Fitting a minibinder to an arsenate reductase, swap by swap

How does a small helical protein hold onto a surface where oily side chains sit among lysines and aspartates? Covering nonpolar atoms is generally favorable, while stripping water from charged groups has a cost. That is the problem posed by this site on arsenate reductase (glutaredoxin) from Bacteroidota.

Target sequence: MYQIYHNPQCKKSREGLKYLENKGLNFQIKKYLVDGISPEELKKIFVMLDKKPLEMVRKQESDFKNNYKGKSFSDDEWVSIISKNLKLLQRPIIVHGYKAVLANPPENLDDLIK

Starting minibinder, 87 residues: SLKGLSKEEKDAVLRERMLDDLQDMRDYFVKYLKFDLGLSKEEAKKALDEVQGELDKIIKEVGLNKAAAKERTEKVYERVAAAVKAQ

This is the structural model for those sequences.
């Protein structure tokens, strides 16, 4: 079962979902801005992505620029910050088993199918 | 689809899928050891090699029981992580 961490109001997230739909795979949509993502779940996702938490922050967001830019935090602190401010999270993220990709561009999904 | 396969052929396909999933778990755990615990790739592989006999035994004993394979493998990895943290 594929899972897509999706923001319906984001064009990039909608493009990733459309790509996933066109593959004919079974999947579940996670509307994470409504349901939240725990720090524990985010940490697992970032490990699966092989990315530091700061790499998964949308640095153009006003909340990042106003509150966090120029400050140093540990990886665990970033996980907590992102969990509390999920608009900062890059999306869409597609997860299958123990693998994940940032599906922007949408073709990154192909790395989970191979 | 498993259509048209004998029981033996179906079991072989399902076992290969289970083994692929267990390899993905290993790869994830290697990343966890590196990313969270600061091990080199070689140190992480060495830590897993020390428990390979237990992992092989699990694979032999679980047959096609994916849930048991996952659970028992996870417990081994939890013990490896604890041992690494204690060093």
């Amino acid at each position: 079962m594929y899972q897509i961490y999706h923001n319906p109001q984001c064009k990039k997230s909608r493009e990733g979902l459309k790509y996933l739909e066109n593959k004919g795979l079974n999947f579940q949509i996670k509307k994470y801005l409504v349901d939240g993502i725990s720090p524990e779940e985010l940490k697992k996702i970032f490990v699966m992505l092989d990315k530091k938490p700061l790499e998964m922050v949308r640095k153009q967001e006003s909340d990042f620029k106003n509150n966090y830019k120029g400050k140093s935090f540990s990886d665990d602190e970033w996980v907590s910050i992102i969990s509390k401010n999920l608009k900062l999270l890059q999306r869409p993220i597609i997860v299958h088993g123990y693998k994940a990709v940032l599906a922007n561009p949408p073709e990154n999904l192909d790395d989970l199918i191979k | 689809s498993l259509k048209g396969l004998s029981k033996e052929e179906k079991d072989a396909v399902l076992r290969e899928r289970m083994l692929d999933d267990l390899q993905d778990m290993r790869d994830y755990f290697v990343k966890y050891l590196k990313f969270d615990l600061g091990l080199s790739k070689e140190e992480a592989k060495k830590a897993l090699d020390e428990v390979q006999g237990e992992l092989d035994k699990i694979i032999k004993e679980v047959g096609l029981n994916k849930a048991a394979a996952k659970e028992r493998t996870e417990k081994v990895y939890e013990r490896v992580a604890a041992a690494v943290k204690a060093q």

Every structure and binding change here is computed, not measured at the bench. Each variant is made from the running best and compared with it, beginning with the starting design.

Q: D36 lies on binder helix 1, and its contacts are unknown because the starting design cannot be placed reliably on the target. Is D36Q predicted to be affinity-enhancing, affinity-reducing or affinity-neutral?

A: Affinity-enhancing, by prediction, and this variant becomes the running best. Q36 rests against target K43 and V47. Glutamine is longer and uncharged, so it probably lies beside valine more easily than aspartate does.

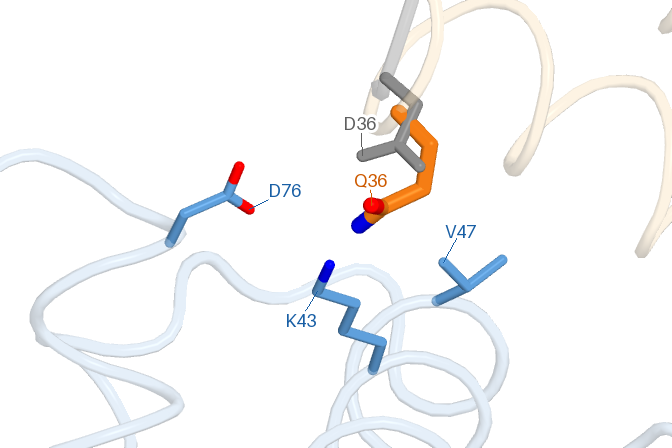
D36Q near target K43, V47 and D76, with the old side chain gray, the new one orange and target residues blue. Throughout, dashed lines are the polar contacts of just the one model drawn; a bond that most other predictions lack is treated as absent in the text.

Q: Consider Y28R, which replaces a helix 1 tyrosine lying against target V47, M48 and Y98. Does it raise, lower or preserve predicted binding?

A: It lowers predicted binding sharply, and Y28 stays. The binder no longer has a reliable placement. A charged arginine is probably a poor substitute for a ring on this largely nonpolar patch.

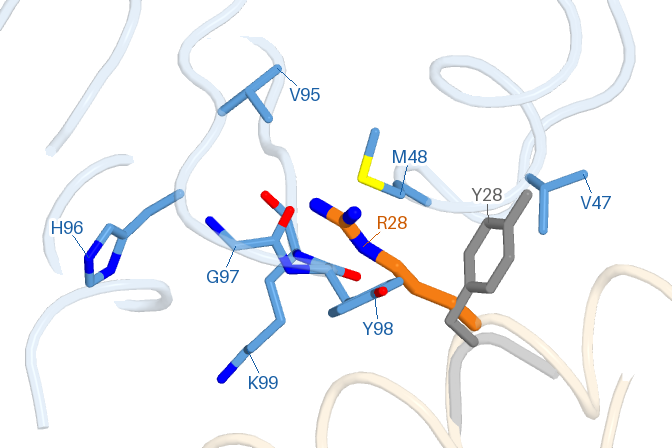
Y28R laid onto the earlier pose, near target V47, M48 and Y98.

Q: On helix 1, M25 touches target Y98, and F35 touches target D50 and K52. Could M25S/F35K cost the binder some of its modelled grip?

A: Yes, the modelled grip loosens greatly, and neither swap is kept. No dependable complex emerges. Both swaps give up hydrophobic surface, a plausible cause, but their effects cannot be separated.

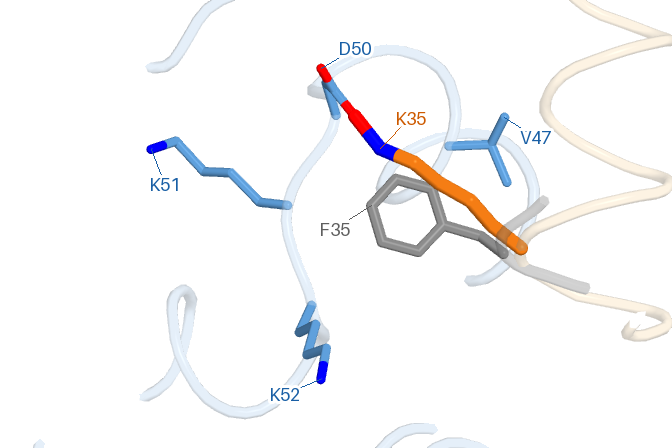
F35K near target V47, D50, K51 and K52.

Q: K31 on helix 1 leans on target V47 and D50. Does K31D strengthen the binder's predicted hold?

A: No, predicted binding stays roughly where it was, and the running best is unchanged. The binder sits differently, however, with D31 hydrogen bonding to target H6. The tie therefore says little about how aspartate suits the original site.

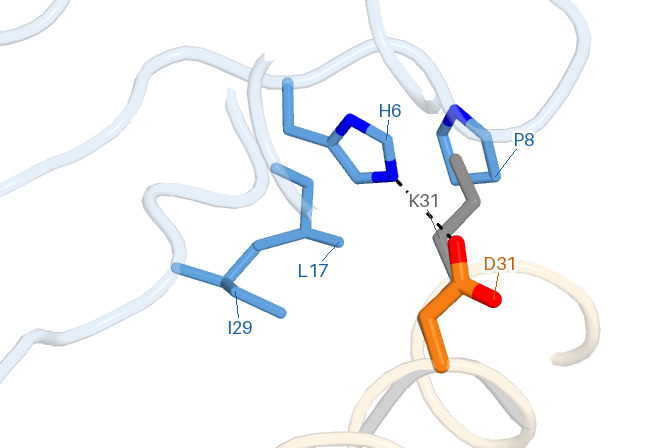
K31D with the old binder laid onto the new pose, near target H6, P8, L17 and I29.

Q: F35L changes the helix 1 phenylalanine that meets target D50 and K52. Would you categorise its computed effect as affinity-enhancing, affinity-reducing or affinity-neutral?

A: Strongly affinity-enhancing, as computed, so F35L joins D36Q in the running best. L35 nestles against target D50 and K51. Leucine keeps the position nonpolar and may fit this loop better than a broad, rigid ring.

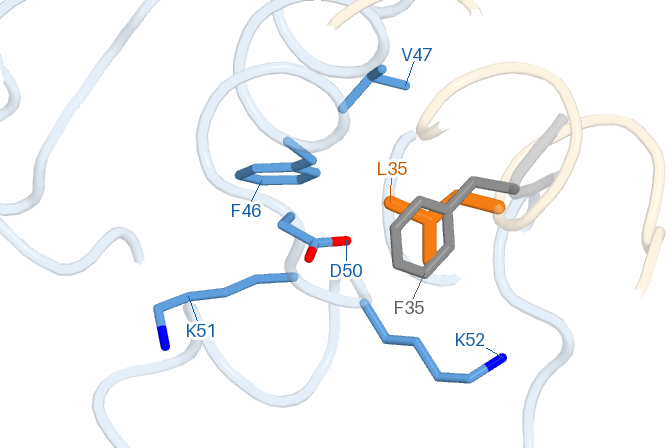
F35L near target D50, K51 and K52.

Q: Consider D20E, which lengthens a helix 1 side chain touching target K114. Does it raise, lower or preserve expected binding?

A: It preserves expected binding and is not carried forward. E20 makes no lasting contact with the target, which suggests that the touch on K114 contributes little.

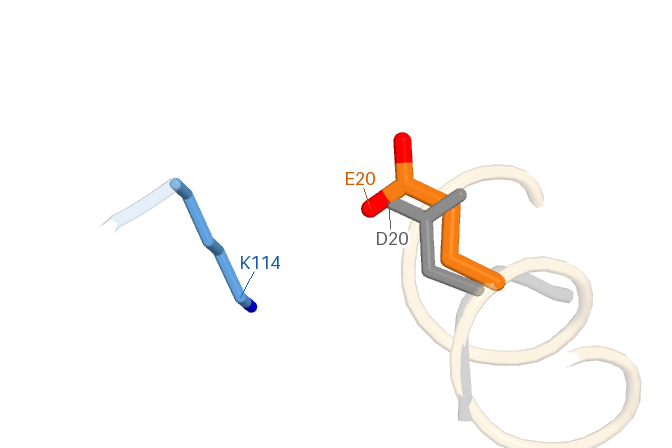
D20E near target K114.

Q: With L35 in place, binder Y28 still lies against target V47, M48 and Y98. Could Y28R cost this design some of its predicted grip?

A: Yes, the predicted grip loosens severely, and the tyrosine is retained. The binder's position again becomes uncertain. The gain at position 35 apparently cannot make up for trading this ring for a charge.

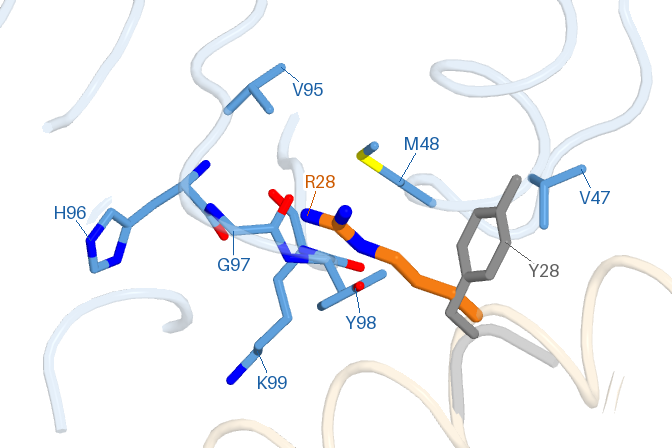
Y28R in the L35 design, laid onto the earlier pose near target V47, M48 and Y98.

Q: Binder K31 now touches target V47 and D50 and hydrogen bonds to the backbone of target M48. K70, on binder helix 3, only grazes target Y98. Does K31N/K70M strengthen the modelled hold?

A: Yes, it strengthens modelled binding, and both swaps enter the running best. N31 still touches V47 and D50 and hydrogen bonds to the backbone of V47. M70 settles against Y98, and binder Y32 gains contact with V47. A short amide may suit that backbone, and methionine often pairs well with aromatic rings, but neither swap can be credited alone.

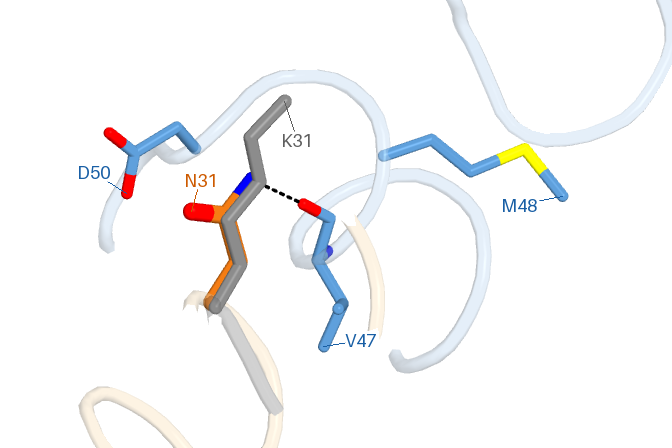
K31N near target V47, M48 and D50.

Q: M25Q puts an amide where a helix 1 methionine meets target Y98. Is it affinity-enhancing, affinity-reducing or affinity-neutral in the prediction?

A: Affinity-neutral is the prediction, so M25 remains. Q25 stays against Y98 and adds a hydrogen bond to it, while binder L35 picks up target V47. The new bond may only repay the cost of taking the amide out of water.

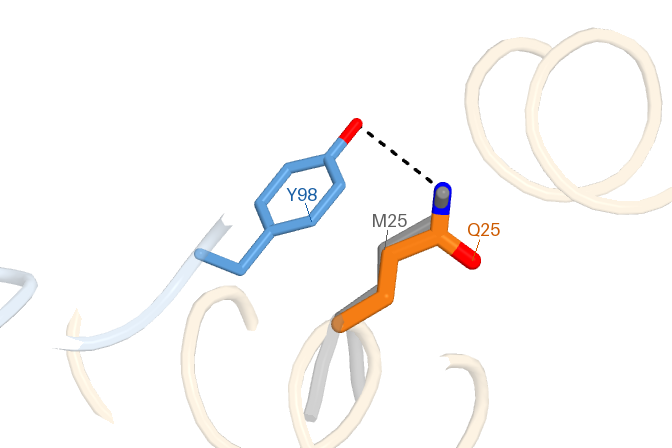
M25Q near target Y98.

Q: Consider Y28W, which changes the helix 1 ring facing target V47, M48 and Y98. Does it raise, lower or preserve computed binding?

A: It lowers computed binding by a wide margin and is dropped. W28 touches the same residues, but binder Q36 loses target V47. The larger ring may disturb the seating of the helix, though the contacts hardly explain so large a fall.

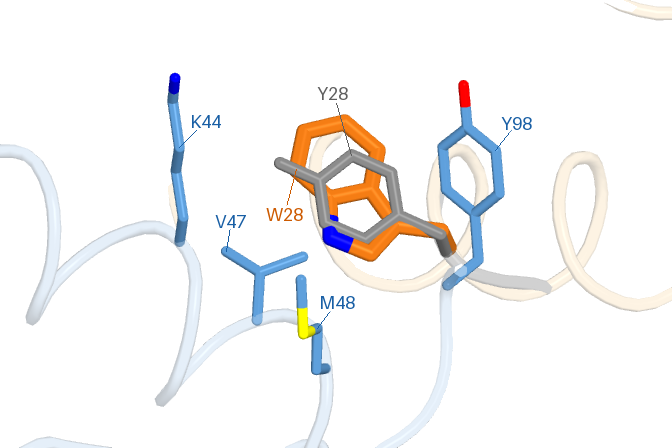
Y28W near target K44, V47, M48 and Y98.

Q: D24 on helix 1 touches target K99 and forms a salt bridge with target K114, while binder Y28 covers target V47, M48 and Y98. Could D24Q/Y28W cost some predicted grip?

A: Yes, the predicted grip is far looser, and the running best stands. Q24 keeps K99 but lacks the salt bridge, and W28 keeps V47 and Y98 but not M48. Binder L35 gains target V47 as binder Y32 loses it, and binder E74 loses its hydrogen bond to target Y98. Since Y28W alone does comparable harm, the effect of D24Q is unclear.

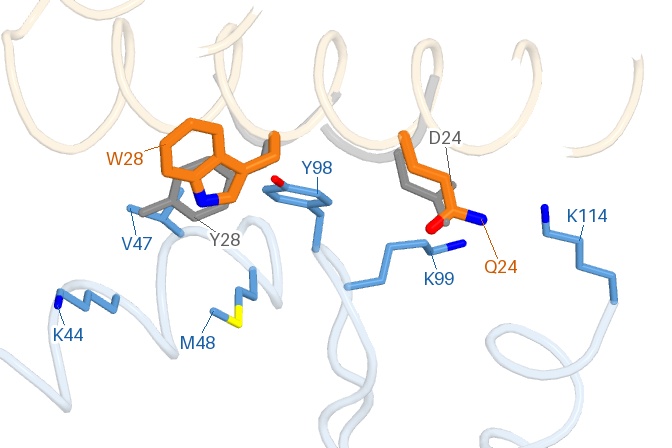
D24Q/Y28W near target V47, M48, Y98, K99 and K114.

Q: L35 on helix 1 sits against target D50 and K51. Does L35E strengthen the binder's expected hold?

A: No, binding is expected to get much weaker, and leucine stays. The variant finds no trustworthy placement. Glutamate probably suffers both from losing nonpolar contact and from bringing a negative charge close to D50.

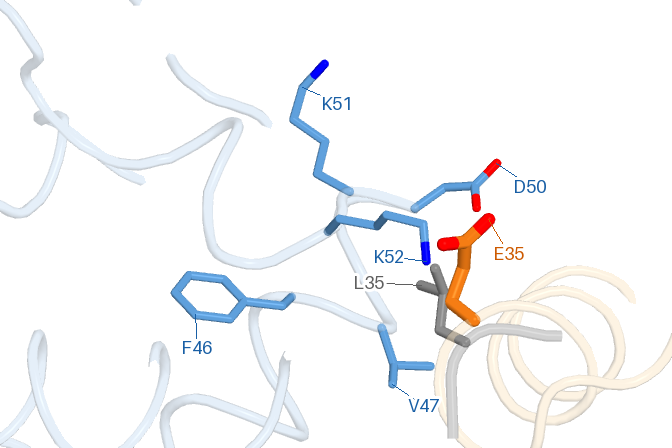
L35E laid onto the earlier pose, near target D50, K51 and K52.

Q: L14 on helix 1 has no consistent target contact, and E74 on helix 3 hydrogen bonds to target Y98. Would you categorise L14E/E74K as affinity-enhancing, affinity-reducing or affinity-neutral when modelled?

A: Affinity-neutral as modelled, and neither swap is adopted. E14 likewise has no regular partner on the target, and K74 merely brushes Y98. The hydrogen bond looks dispensable, although paired swaps could mask each other.

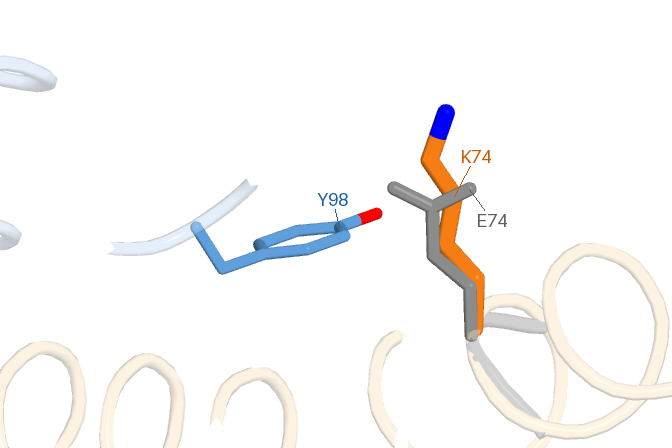
The E74K swap of L14E/E74K, near target Y98.

Q: Consider N31V. This helix 1 asparagine touches target V47 and D50 and hydrogen bonds to the V47 backbone. Does the swap raise, lower or preserve predicted binding?

A: It lowers predicted binding steeply, so N31 is kept. The binder cannot be positioned with any certainty. Valine's side chain cannot hydrogen bond, and its branching near the backbone is less favorable in a helix. Either could contribute.

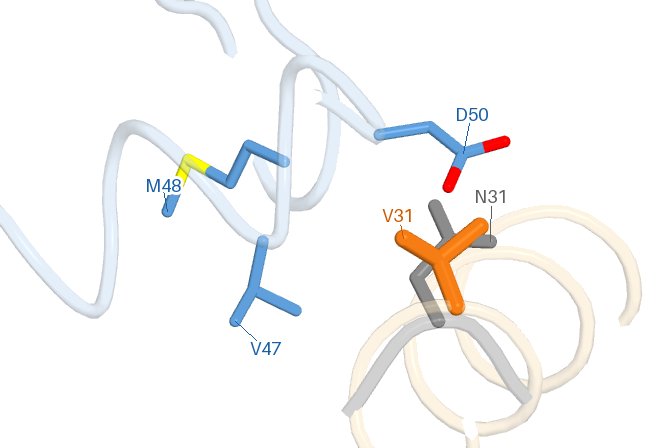
N31V laid onto the earlier pose, near target V47, M48 and D50.

Q: Could M25E, at the helix 1 methionine resting on target Y98, cost the binder some of its computed grip?

A: Yes, the computed grip loosens drastically, and methionine stays. No convincing bound arrangement remains. Because the similarly shaped glutamine is tolerated here, the negative charge is the likely trouble.

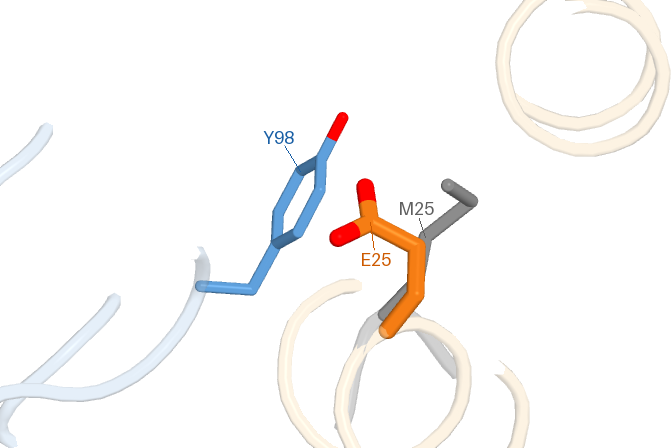
M25E laid onto the earlier pose, near target Y98.

Q: E74D shortens the helix 3 side chain that hydrogen bonds to target Y98. Does it strengthen the predicted hold?

A: No, predicted binding is about level, and the running best keeps E74. D74 also hydrogen bonds to Y98, so either length of acid seems able to reach.

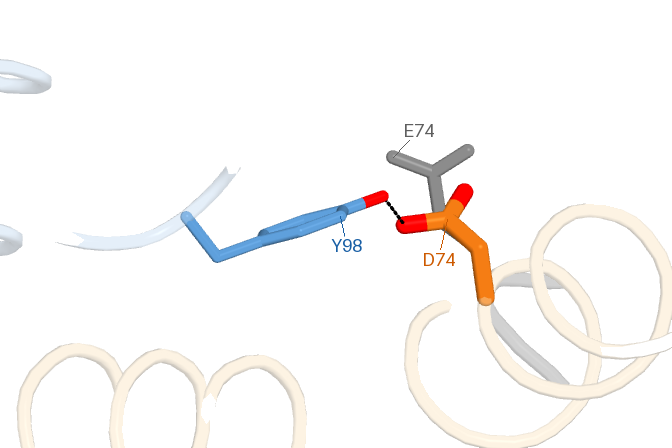
E74D near target Y98.

Q: In the running best, D20 on helix 1 only skims target K114. Is D20T expected to be affinity-enhancing, affinity-reducing or affinity-neutral?

A: It is expected to be affinity-neutral and is left behind. T20 skims K114 too, while binder D24 loses its salt bridge to that lysine. Neither the charge at position 20 nor that bridge appears essential.

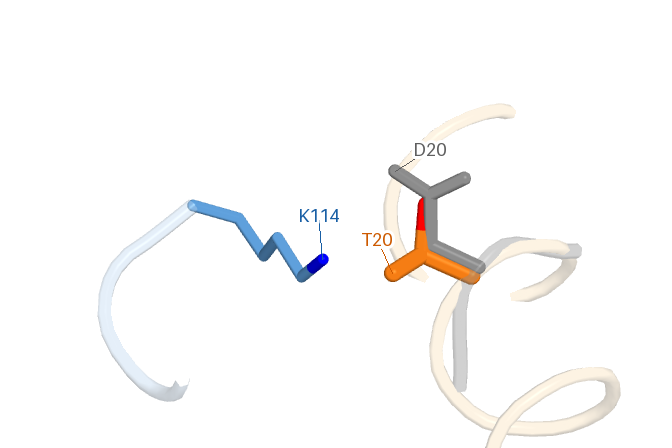
D20T near target K114.

Q: Consider E74K alone, reversing the charge of the helix 3 residue that hydrogen bonds to target Y98. Does it raise, lower or preserve modelled binding?

A: It preserves modelled binding, leaving the running best as it is. K74 makes only glancing contact with Y98. With no second swap to compensate, this suggests that the hydrogen bond adds little.

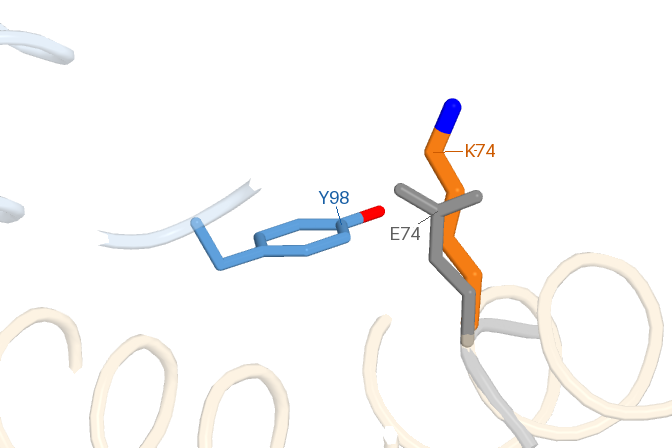
E74K as a single swap, near target Y98.

The best design overall is D36Q/F35L/K31N/K70M. It has a confidently modelled interface and is predicted to bind far better than the start.

Final sequence: SLKGLSKEEKDAVLRERMLDDLQDMRDYFVNYLKLQLGLSKEEAKKALDEVQGELDKIIKEVGLNKAAAMERTEKVYERVAAAVKAQ

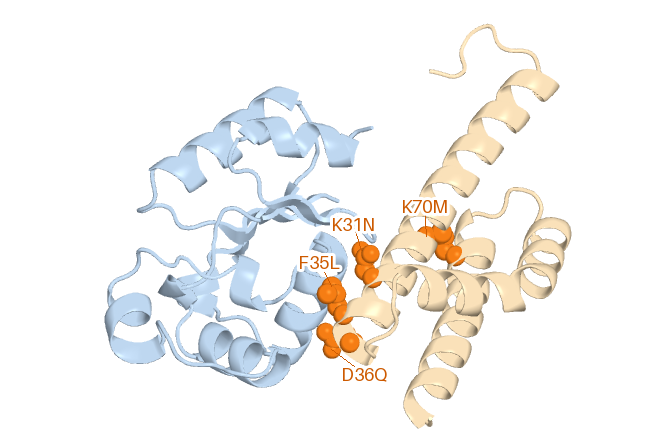
The whole final complex, with the target pale blue, the binder pale orange and side chains that differ from the start as orange spheres.

What does this target want from a binder? The predictions favor a helix that lays uncharged side chains across target V47, M48 and Y98 and the loop at D50 and K51. On the binder, they favor tyrosine at 28 against the nonpolar patch, leucine at 35 against the loop, and glutamine at 36 beside V47. They also favor asparagine at 31, bonding to the target backbone, together with methionine at 70 against target Y98, though the methionine's own contribution is untested. Binder position 25 accepts methionine or glutamine, both long and neutral.

The surrounding polar contacts seem more forgiving. Binder positions 20 and 74 tolerate every swap tried, and the salt bridge from binder D24 to target K114 can be lost at little predicted cost. The bridge from binder K34 to target D50 is untested.

The predictions argue against arginine or the bulkier tryptophan at binder position 28, a negative charge at 25, 35 or 36, and valine at 31. Although the site is rich in lysines, what they favor at its center is a neutral side chain of fitting size and shape.